The target was an alpha/beta fold hydrolase from Salmonella enterica: MPYTTESSKIFYQTAGEGPLVVLLHGLLMRGQIWVENGLVQVLSRNFRVVYPDLLGHGFSDKSSDIKEYEAEQQAGIIAELIKSLGYGKAHIIGYSSGAWLATVMAQYYSNMVTSLVIGGWNIVNGLPEVSGRKLSFDMFMEFAMKTTPDLALSVCSTSEKGLRCYFNILREHNLMDNFLKTLKIPLMLWGGKADPYYNAMKKLASEFHAPFIIGSGNHITEILNPDVLSMEQINHFIFSCCSE

The starting design was a 93-residue minibinder: SERREKLEELFPQVEHVYEMFKRFQKRLKDDPLEQKLFVFRSFKKKFNKLREEFERISGGSDSELAKKIKKLLDETEKELDELLREYEKEAKQ

The predicted pose of the binder on its target:
Amino acid sequence: MPYTTESSKIFYQTAGEGPLVVLLHGLLMRGQIWVENGLVQVLSRNFRVVYPDLLGHGFSDKSSDIKEYEAEQQAGIIAELIKSLGYGKAHIIGYSSGAWLATVMAQYYSNMVTSLVIGGWNIVNGLPEVSGRKLSFDMFMEFAMKTTPDLALSVCSTSEKGLRCYFNILREHNLMDNFLKTLKIPLMLWGGKADPYYNAMKKLASEFHAPFIIGSGNHITEILNPDVLSMEQINHFIFSCCSE
Amino acid sequence: SERREKLEELFPQVEHVYEMFKRFQKRLKDDPLEQKLFVFRSFKKKFNKLREEFERISGGSDSELAKKIKKLLDETEKELDELLREYEKEAKQ
Repeated sequence: MPYTTESSKIFYQTAGEGPLVVLLHGLLMRGQIWVENGLVQVLSRNFRVVYPDLLGHGFSDKSSDIKEYEAEQQAGIIAELIKSLGYGKAHIIGYSSGAWLATVMAQYYSNMVTSLVIGGWNIVNGLPEVSGRKLSFDMFMEFAMKTTPDLALSVCSTSEKGLRCYFNILREHNLMDNFLKTLKIPLMLWGGKADPYYNAMKKLASEFHAPFIIGSGNHITEILNPDVLSMEQINHFIFSCCSE
Repeated sequence: SERREKLEELFPQVEHVYEMFKRFQKRLKDDPLEQKLFVFRSFKKKFNKLREEFERISGGSDSELAKKIKKLLDETEKELDELLREYEKEAKQ
């Protein structure tokens, strides 16, 4: 079934069989990015993989009501998806804004998260600052236009308002100060060496003794074209977390 | 009716990409030439796809909506081609 039925309609696809893995894409993207970059194919050998279009994206609902994008509400949609597929828990992989949502899942629904892979994201500080202010949606669009204009040009008028709502919630959301100190979920970090987040992720990985997969890309190209070795390392991490 | 519905879906897409083109033309005015070429060549590819879609849907129709879409595509294409020609000439110097 391509859509959820119990809350805001979220388009999703699945592949493979086994323990559930949820893939959460970045801003401006769709669940299909995970097929295009090869990660679904790697993971579906051992797992059931679900890759939704997040709220405001792709074929999913695109409300302009910012209340529908609240962090706990969005995590609740993912929790409902996991349950609707017949699971009580899932491994969660998120990249960039999807990594933010993955951490929100771990915060509000920790008993449903088996392991956590956080790509291209600063868990502690969130969005980077430019000239002393958190990155704006328009600044992010300018970055996307300059680096991957085809992705930026894929945004249509009907989706832009929803994407702004999504971004504004992410921009204003603060993780609890003790989130990392109390995290019991196995954690892996993933990031490109050319990503502005690289140094923050490296420091976090060292502090928490978490595996850190280092790719060659920048913030956007790393999810578009991940190294095969990086994908196999993610697969091995998830597999190592399935027992018990 | 089906043609009209498809054109009604297409028109906002063309308007949106045109608005983005004008916004980034202004926003990137002082950016390096190579950056501007990279961005606006992608706009050209996008408008070419929109034109192809328009031609496929309209089938040569001269309805009011088809005329509006064609006019916007023609004006955009002229503006974008002139801009790219200027940048490409500058790049050869």

The site was a largely helical stretch of the target, presenting nonpolar Met145, Pro149 and Leu153 among charged Glu142, Lys146 and Asp150, followed by a loop from Val155 to Thr158. The binder met it with its first two helices. All structures were predicted, and every binding outcome was computed from them rather than measured.

Met20Ile + Asp31Trp + Phe38Tyr + Lys46Leu was evaluated against the starting design, and the predicted effect on binding was strongly unfavorable. Binder Met20 and Lys46 had rested on target Leu153, Phe38 had covered target Thr147 and Pro149, and loop residue Asp31 had paired with target Lys146. Tryptophan could not preserve that salt bridge, but no reliable pose emerged to show which substitution mattered.

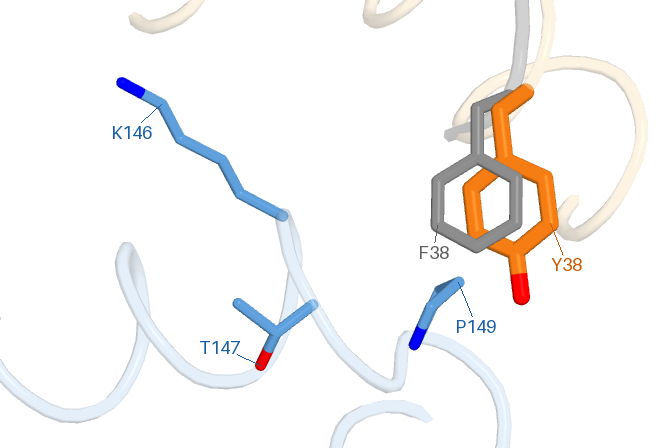
Phe38Tyr overlaid on the earlier pose, with the old side chain gray, the new one orange, and target Lys146, Thr147 and Pro149 blue. These views use one predicted model apiece and draw its polar contacts as dashes; some don't hold up in repeat predictions, and the text doesn't count them.

Pro12Gln + Val39Ile + Ser42Ile + Phe43Trp, when placed in the starting design, shifted predicted binding sharply downward. Binder Pro12 had only grazed the target, whereas Val39, Ser42 and Phe43 on the second helix had fitted against target Met145, Pro149 and Leu153. The candidate could not be placed with confidence, perhaps because three larger side chains crowded that surface.

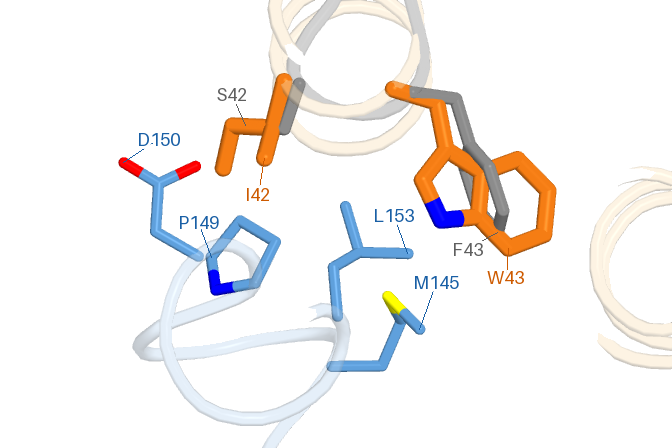
Ser42Ile + Phe43Trp overlaid on the earlier pose, with target Met145, Pro149, Asp150 and Leu153.

For His16Leu + Arg27Ile, the computed consequence was that binding improved. On the binder's first helix, Leu16 gave up histidine's hydrogen bond to the target Val155 backbone and packed against target Val155, Cys156 and Glu160. Ile27 replaced a salt bridge to target Glu142 with packing. Binder Gln13, Val17 and Met20 also gained contacts with the target loop, suggesting a closer fit there. Both substitutions were carried forward in what became the current lead.

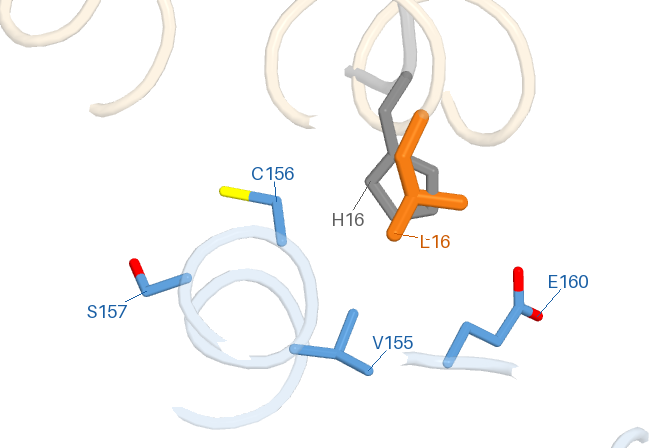
His16Leu beside target Val155, Cys156, Ser157 and Glu160.

In the Phe24Leu + Gln35Met candidate, expected binding was greatly diminished relative to the current lead. Binder Phe24 had lain against target Glu142 and Met145, while Gln35 had hydrogen-bonded to the backbone of target Lys146. Leucine lacked the broad ring and methionine the amide, and either loss might explain the absence of a dependable pose.

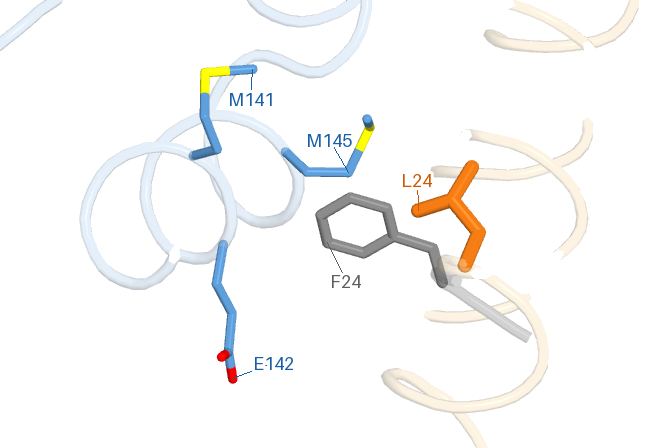
Phe24Leu superimposed on the earlier pose, with target Met141, Glu142 and Met145.

Gln13Gly + Arg23Lys + Phe38Leu + Val39Leu was a predicted regression from the current lead. Binder position 13 lost its packing on target Cys156, and position 23 lost the salt bridge to target Glu160 present in the lead. On the second helix, Leu38 retained target Pro149 but not Thr147, and Leu39 added Pro149 to Met145. Despite some gains elsewhere, binder Leu16, Val17 and Met20 also lost contacts, suggesting a less well seated first helix.

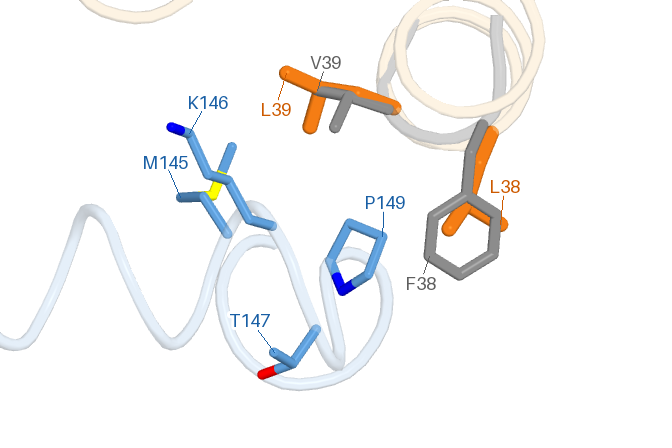
Phe38Leu + Val39Leu beside target Met145, Lys146, Thr147 and Pro149.

Val39Glu + Lys46Phe was assessed, and the prediction was strongly unfavorable. Binder Val39 had contacted target Met145, and Lys46 had lain along target Leu153 and Cys156. No trustworthy complex resulted. Placing a carboxylate against methionine was a plausible cost, although the rigid phenylalanine might also have fitted poorly where lysine could bend.

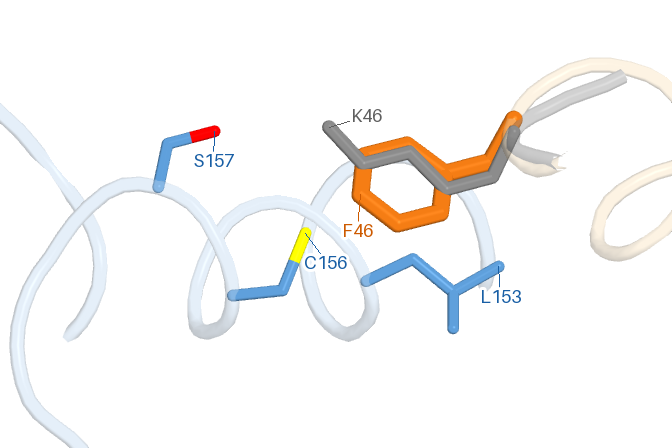
Lys46Phe overlaid on the earlier pose, with target Leu153, Cys156 and Ser157.

Lys45Arg + Glu75Lys, when introduced into the current lead, left modelled binding about where it was. Binder Arg45 kept the positive charge and the salt bridge to target Asp150, while position 75 on the third helix made no stable target contact in either form. Binder Phe38 lost target Thr147 without evident cost. Neither substitution was retained.

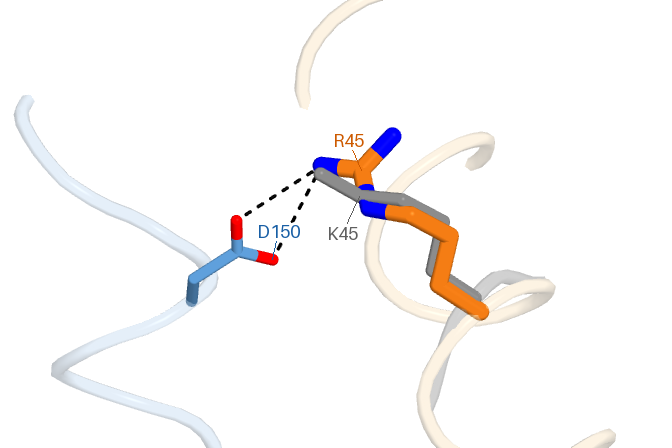
Lys45Arg beside target Asp150.

With Gln35Ser + Ser42Ala + Phe43Met + Lys46Arg, predicted binding worsened greatly. The binder's shorter Ser35 no longer reached target Lys146, and Ala42 stayed on target Pro149 but lacked the hydroxyl that had bonded to Asp150. Binder Met43 kept phenylalanine's partners, while Arg46 kept target Leu153 and lost Cys156. The missing hydrogen bonds offered a likely explanation, though first-helix contacts also changed.

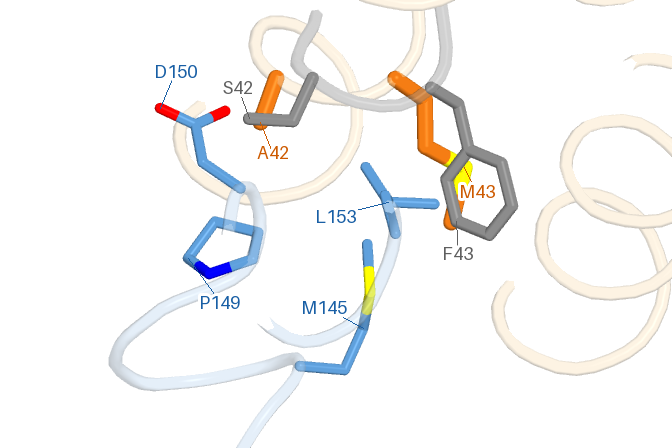
Ser42Ala + Phe43Met beside target Met145, Pro149, Asp150 and Leu153.

The Phe38Gln + Val39Ala candidate had much diminished computed binding. Binder Gln38 only brushed target Pro149, which the ring had covered, and Ala39 contacted Pro149 instead of Met145. Binder Met20 and Arg23 picked up target Met145, but this apparently did not compensate for the nonpolar surface removed from the second helix.

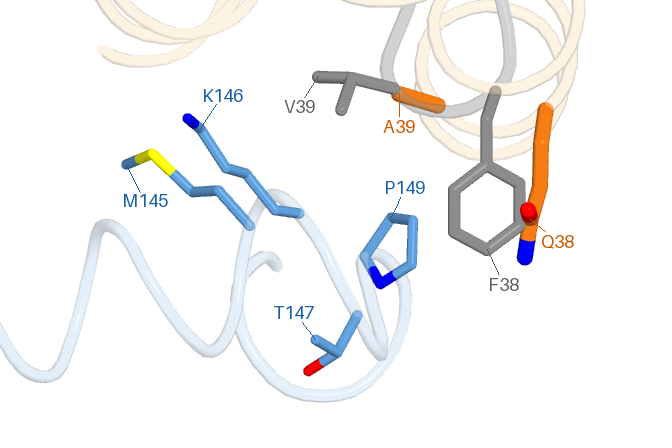
Phe38Gln + Val39Ala beside target Met145, Lys146, Thr147 and Pro149.

Arg23Phe + Ser42Gln marked a large predicted regression from the current lead. Phenylalanine could not reproduce binder Arg23's salt bridge to target Glu160, and glutamine may have been too long for the space Ser42 had occupied beside target Pro149 and Asp150. The pose was too uncertain to separate these possibilities.

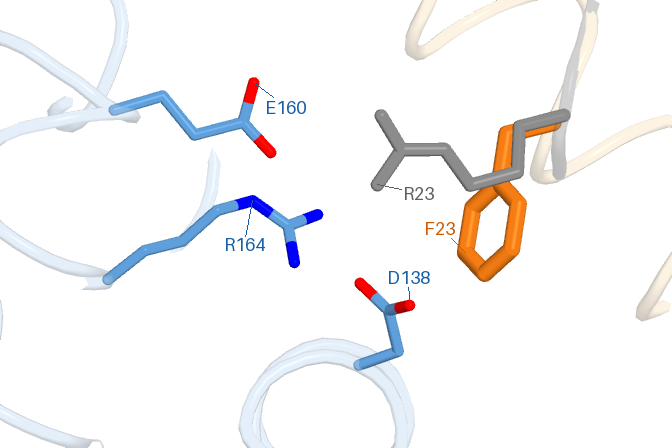
Arg23Phe superimposed on the earlier pose, with target Asp138, Glu160 and Arg164.

Gln13Ile + Leu28Val + Phe38Asp + Phe43Leu was evaluated, and its expected effect on binding was highly unfavorable. Binder Gln13 had touched target Cys156, Leu28 had leaned on target Lys146, and the two phenylalanines had covered the nonpolar patch. No convincing pose was found, conceivably because packing side chains shrank while a charge was introduced next to target Pro149.

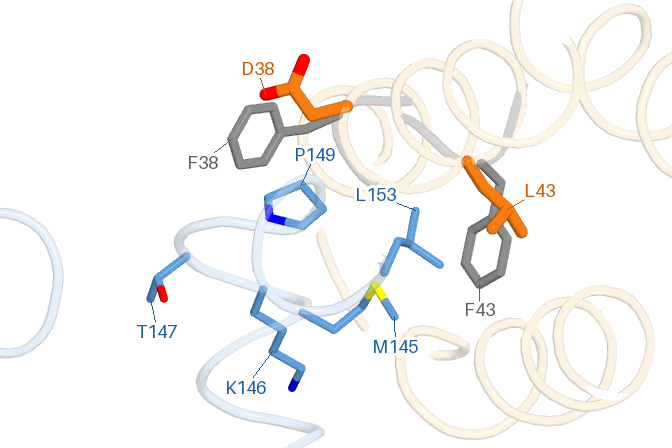
Phe38Asp + Phe43Leu overlaid on the earlier pose, with target Met145, Lys146, Thr147, Pro149 and Leu153.

Gln13Leu + Phe38Met, when placed in the current lead, shifted predicted binding unfavorably. Binder Leu13 merely skimmed target Ser157, and positions 13, 16 and 17 all lost target Cys156. Binder Met38 kept target Pro149 and exchanged Thr147 for Lys146. A looser hold on the target loop may have contributed, as may the loss of a flat ring against proline.

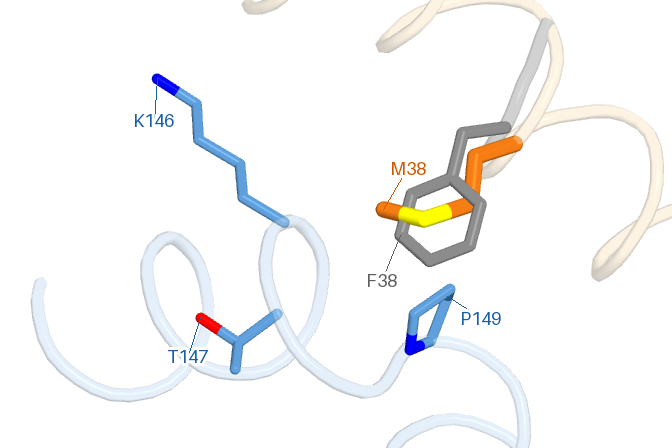
Phe38Met beside target Lys146, Thr147 and Pro149.

For Gln13Leu + Phe24Tyr + Ile27Arg + Asp31Ser, the modelled consequence was far worse binding. The binder moved to a different pose, in which Leu13 met target Val228, Tyr24 bonded to the backbone of target Leu224, and Arg27 paired with target Glu36. These contacts evidently did not make up for those lost, including binder Asp31's salt bridge to target Lys146 and Leu16's packing on the target loop.

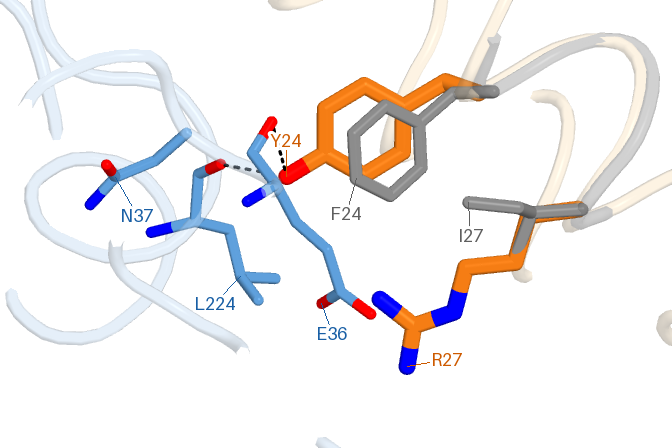
Phe24Tyr + Ile27Arg with the old binder overlaid on the new pose, beside target Glu36, Asn37 and Leu224.

In the Ile27Asp + Leu28Arg + Gln35Asn + Lys45His candidate, predicted binding was severely diminished. No reliable pose was obtained, but the earlier geometry suggested repulsion, with binder Asp27 facing target Glu142 and binder Arg28 facing target Lys146. The shorter Asn35 and mostly neutral His45 might also have weakened the polar links to target Lys146 and Asp150.

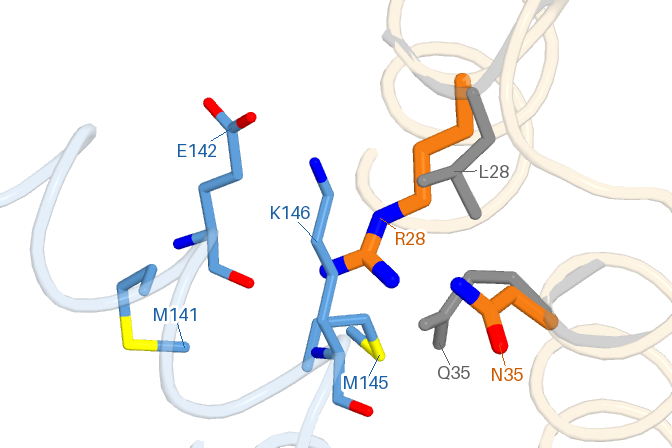
Leu28Arg + Gln35Asn overlaid on the earlier pose, with target Met141, Glu142, Met145 and Lys146.

Leu16Tyr + Phe24Tyr represented essentially no change in computed binding. Binder Tyr16 kept leucine's partners and added target Ser157, while Tyr24 lay on target Glu142 and Met145 as phenylalanine had. Binder Gln13, Val17 and Met20 lost contacts, possibly offsetting any gain. The tyrosines were tolerated together but were not carried forward.

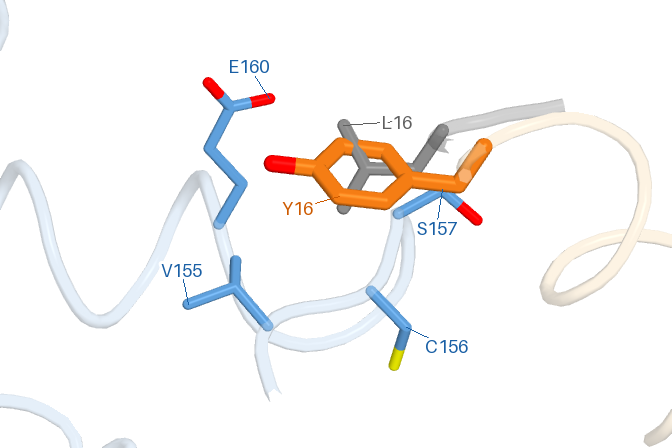
Leu16Tyr beside target Val155, Cys156, Ser157 and Glu160.

Pro12Gly + Gln13Asp + Phe38His + Lys49Glu was assessed, and the prediction was favorable. Binder Asp13 exchanged packing on target Cys156 for hydrogen bonds to the backbone and side chain of Ser157, a role well suited to a short carboxylate. Binder His38 kept a ring on target Pro149, Gly12 scarcely reached the target, and Glu49 made no lasting contact. Elsewhere, binder Glu9 engaged target Ser157 and Thr158, and Arg23 engaged target Asp138, although some packing on Val155 and Cys156 was lost. The new polar contacts plausibly helped, but no substitution was tested alone. All four were carried forward into the current lead.

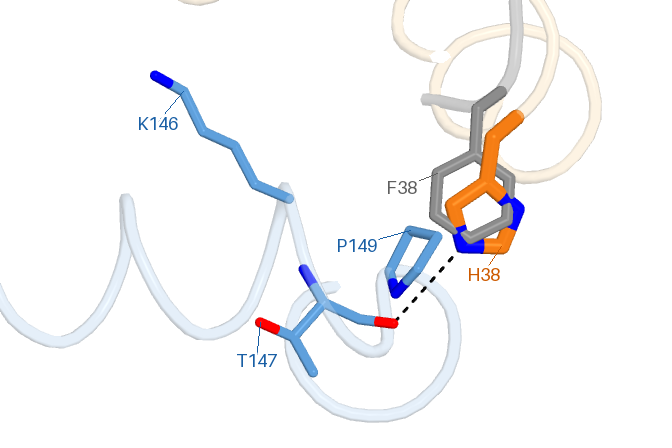
Phe38His beside target Lys146, Thr147 and Pro149.

Phe24Asp + Leu28Asp + Val39Asp + Phe43Trp, when introduced into this lead, lowered expected binding steeply. The original side chains had packed against target Glu142, Met145, Lys146 and Leu153, and the candidate had no credible pose. Three carboxylates were probably costly to bury near methionine and glutamate, and tryptophan may have added crowding.

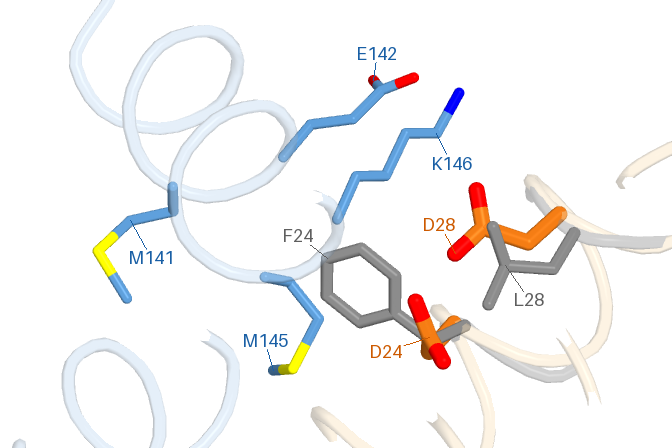
Phe24Asp + Leu28Asp superimposed on the earlier pose, with target Met141, Glu142, Met145 and Lys146.

With Met20Leu + Arg23Glu + Phe24Tyr + Leu80Ile, predicted binding worsened. Binder Glu23 lost arginine's salt bridge and backbone hydrogen bond to target Asp138, and Leu20 hardly reached target Leu153. Binder Tyr24 preserved the ring's contacts, and position 80 on the third helix remained outside the interface. The charge reversal and reduced packing seemed the likelier causes, alongside contacts lost by binder Glu9 and Leu16.

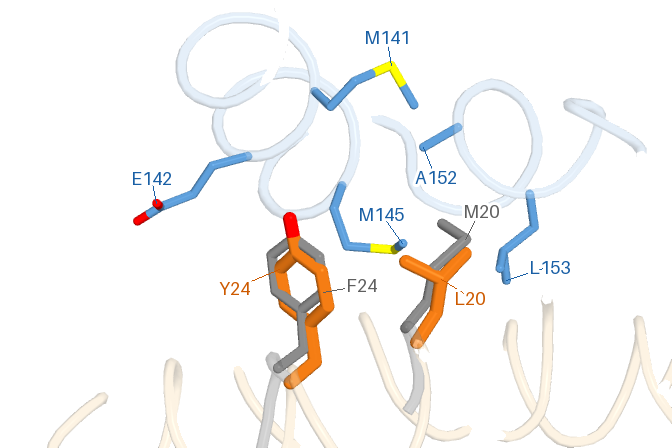
Met20Leu + Phe24Tyr beside target Met141, Glu142, Met145, Ala152 and Leu153.

The best design overall therefore carried Pro12Gly + Gln13Asp + His16Leu + Arg27Ile + Phe38His + Lys49Glu. Its interface was modelled with confidence, and it was predicted to bind far better than the starting design.

Its sequence was: SERREKLEELFGDVELVYEMFKRFQKILKDDPLEQKLHVFRSFKKKFNELREEFERISGGSDSELAKKIKKLLDETEKELDELLREYEKEAKQ

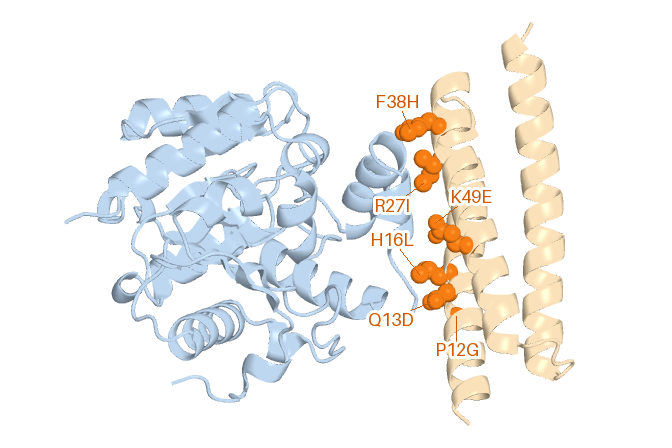
The whole final complex, with the target pale blue, the binder pale orange and the side chains that differ from the start as orange spheres.

Taken together, the predictions favored a binder that covered target Met145, Pro149 and Leu153 with closely fitting side chains: methionine at binder position 20, an aromatic ring at 24, valine at 39 and phenylalanine at 43, with histidine or phenylalanine at 38 and a small, hydrogen-bonding serine at 42. Binder Ile27 and Leu28 extended this packing along target Glu142 and Lys146, and leucine or tyrosine at 16 suited the target loop. Around that core, the predictions favored polar partners, with binder Glu9 and Asp13 at target Ser157, Arg23 at target Asp138, Asp31 and Gln35 at target Lys146, lysine or arginine at 45 opposite target Asp150, and Lys46 along target Leu153.

Because substitutions always came in groups, these preferences remained inferences. Within that limit, the predictions argued against placing acids on the nonpolar patch, resizing binder positions 39, 42 and 43, replacing the glutamine at 35, and setting like charges opposite target Asp138, Glu142 or Lys146.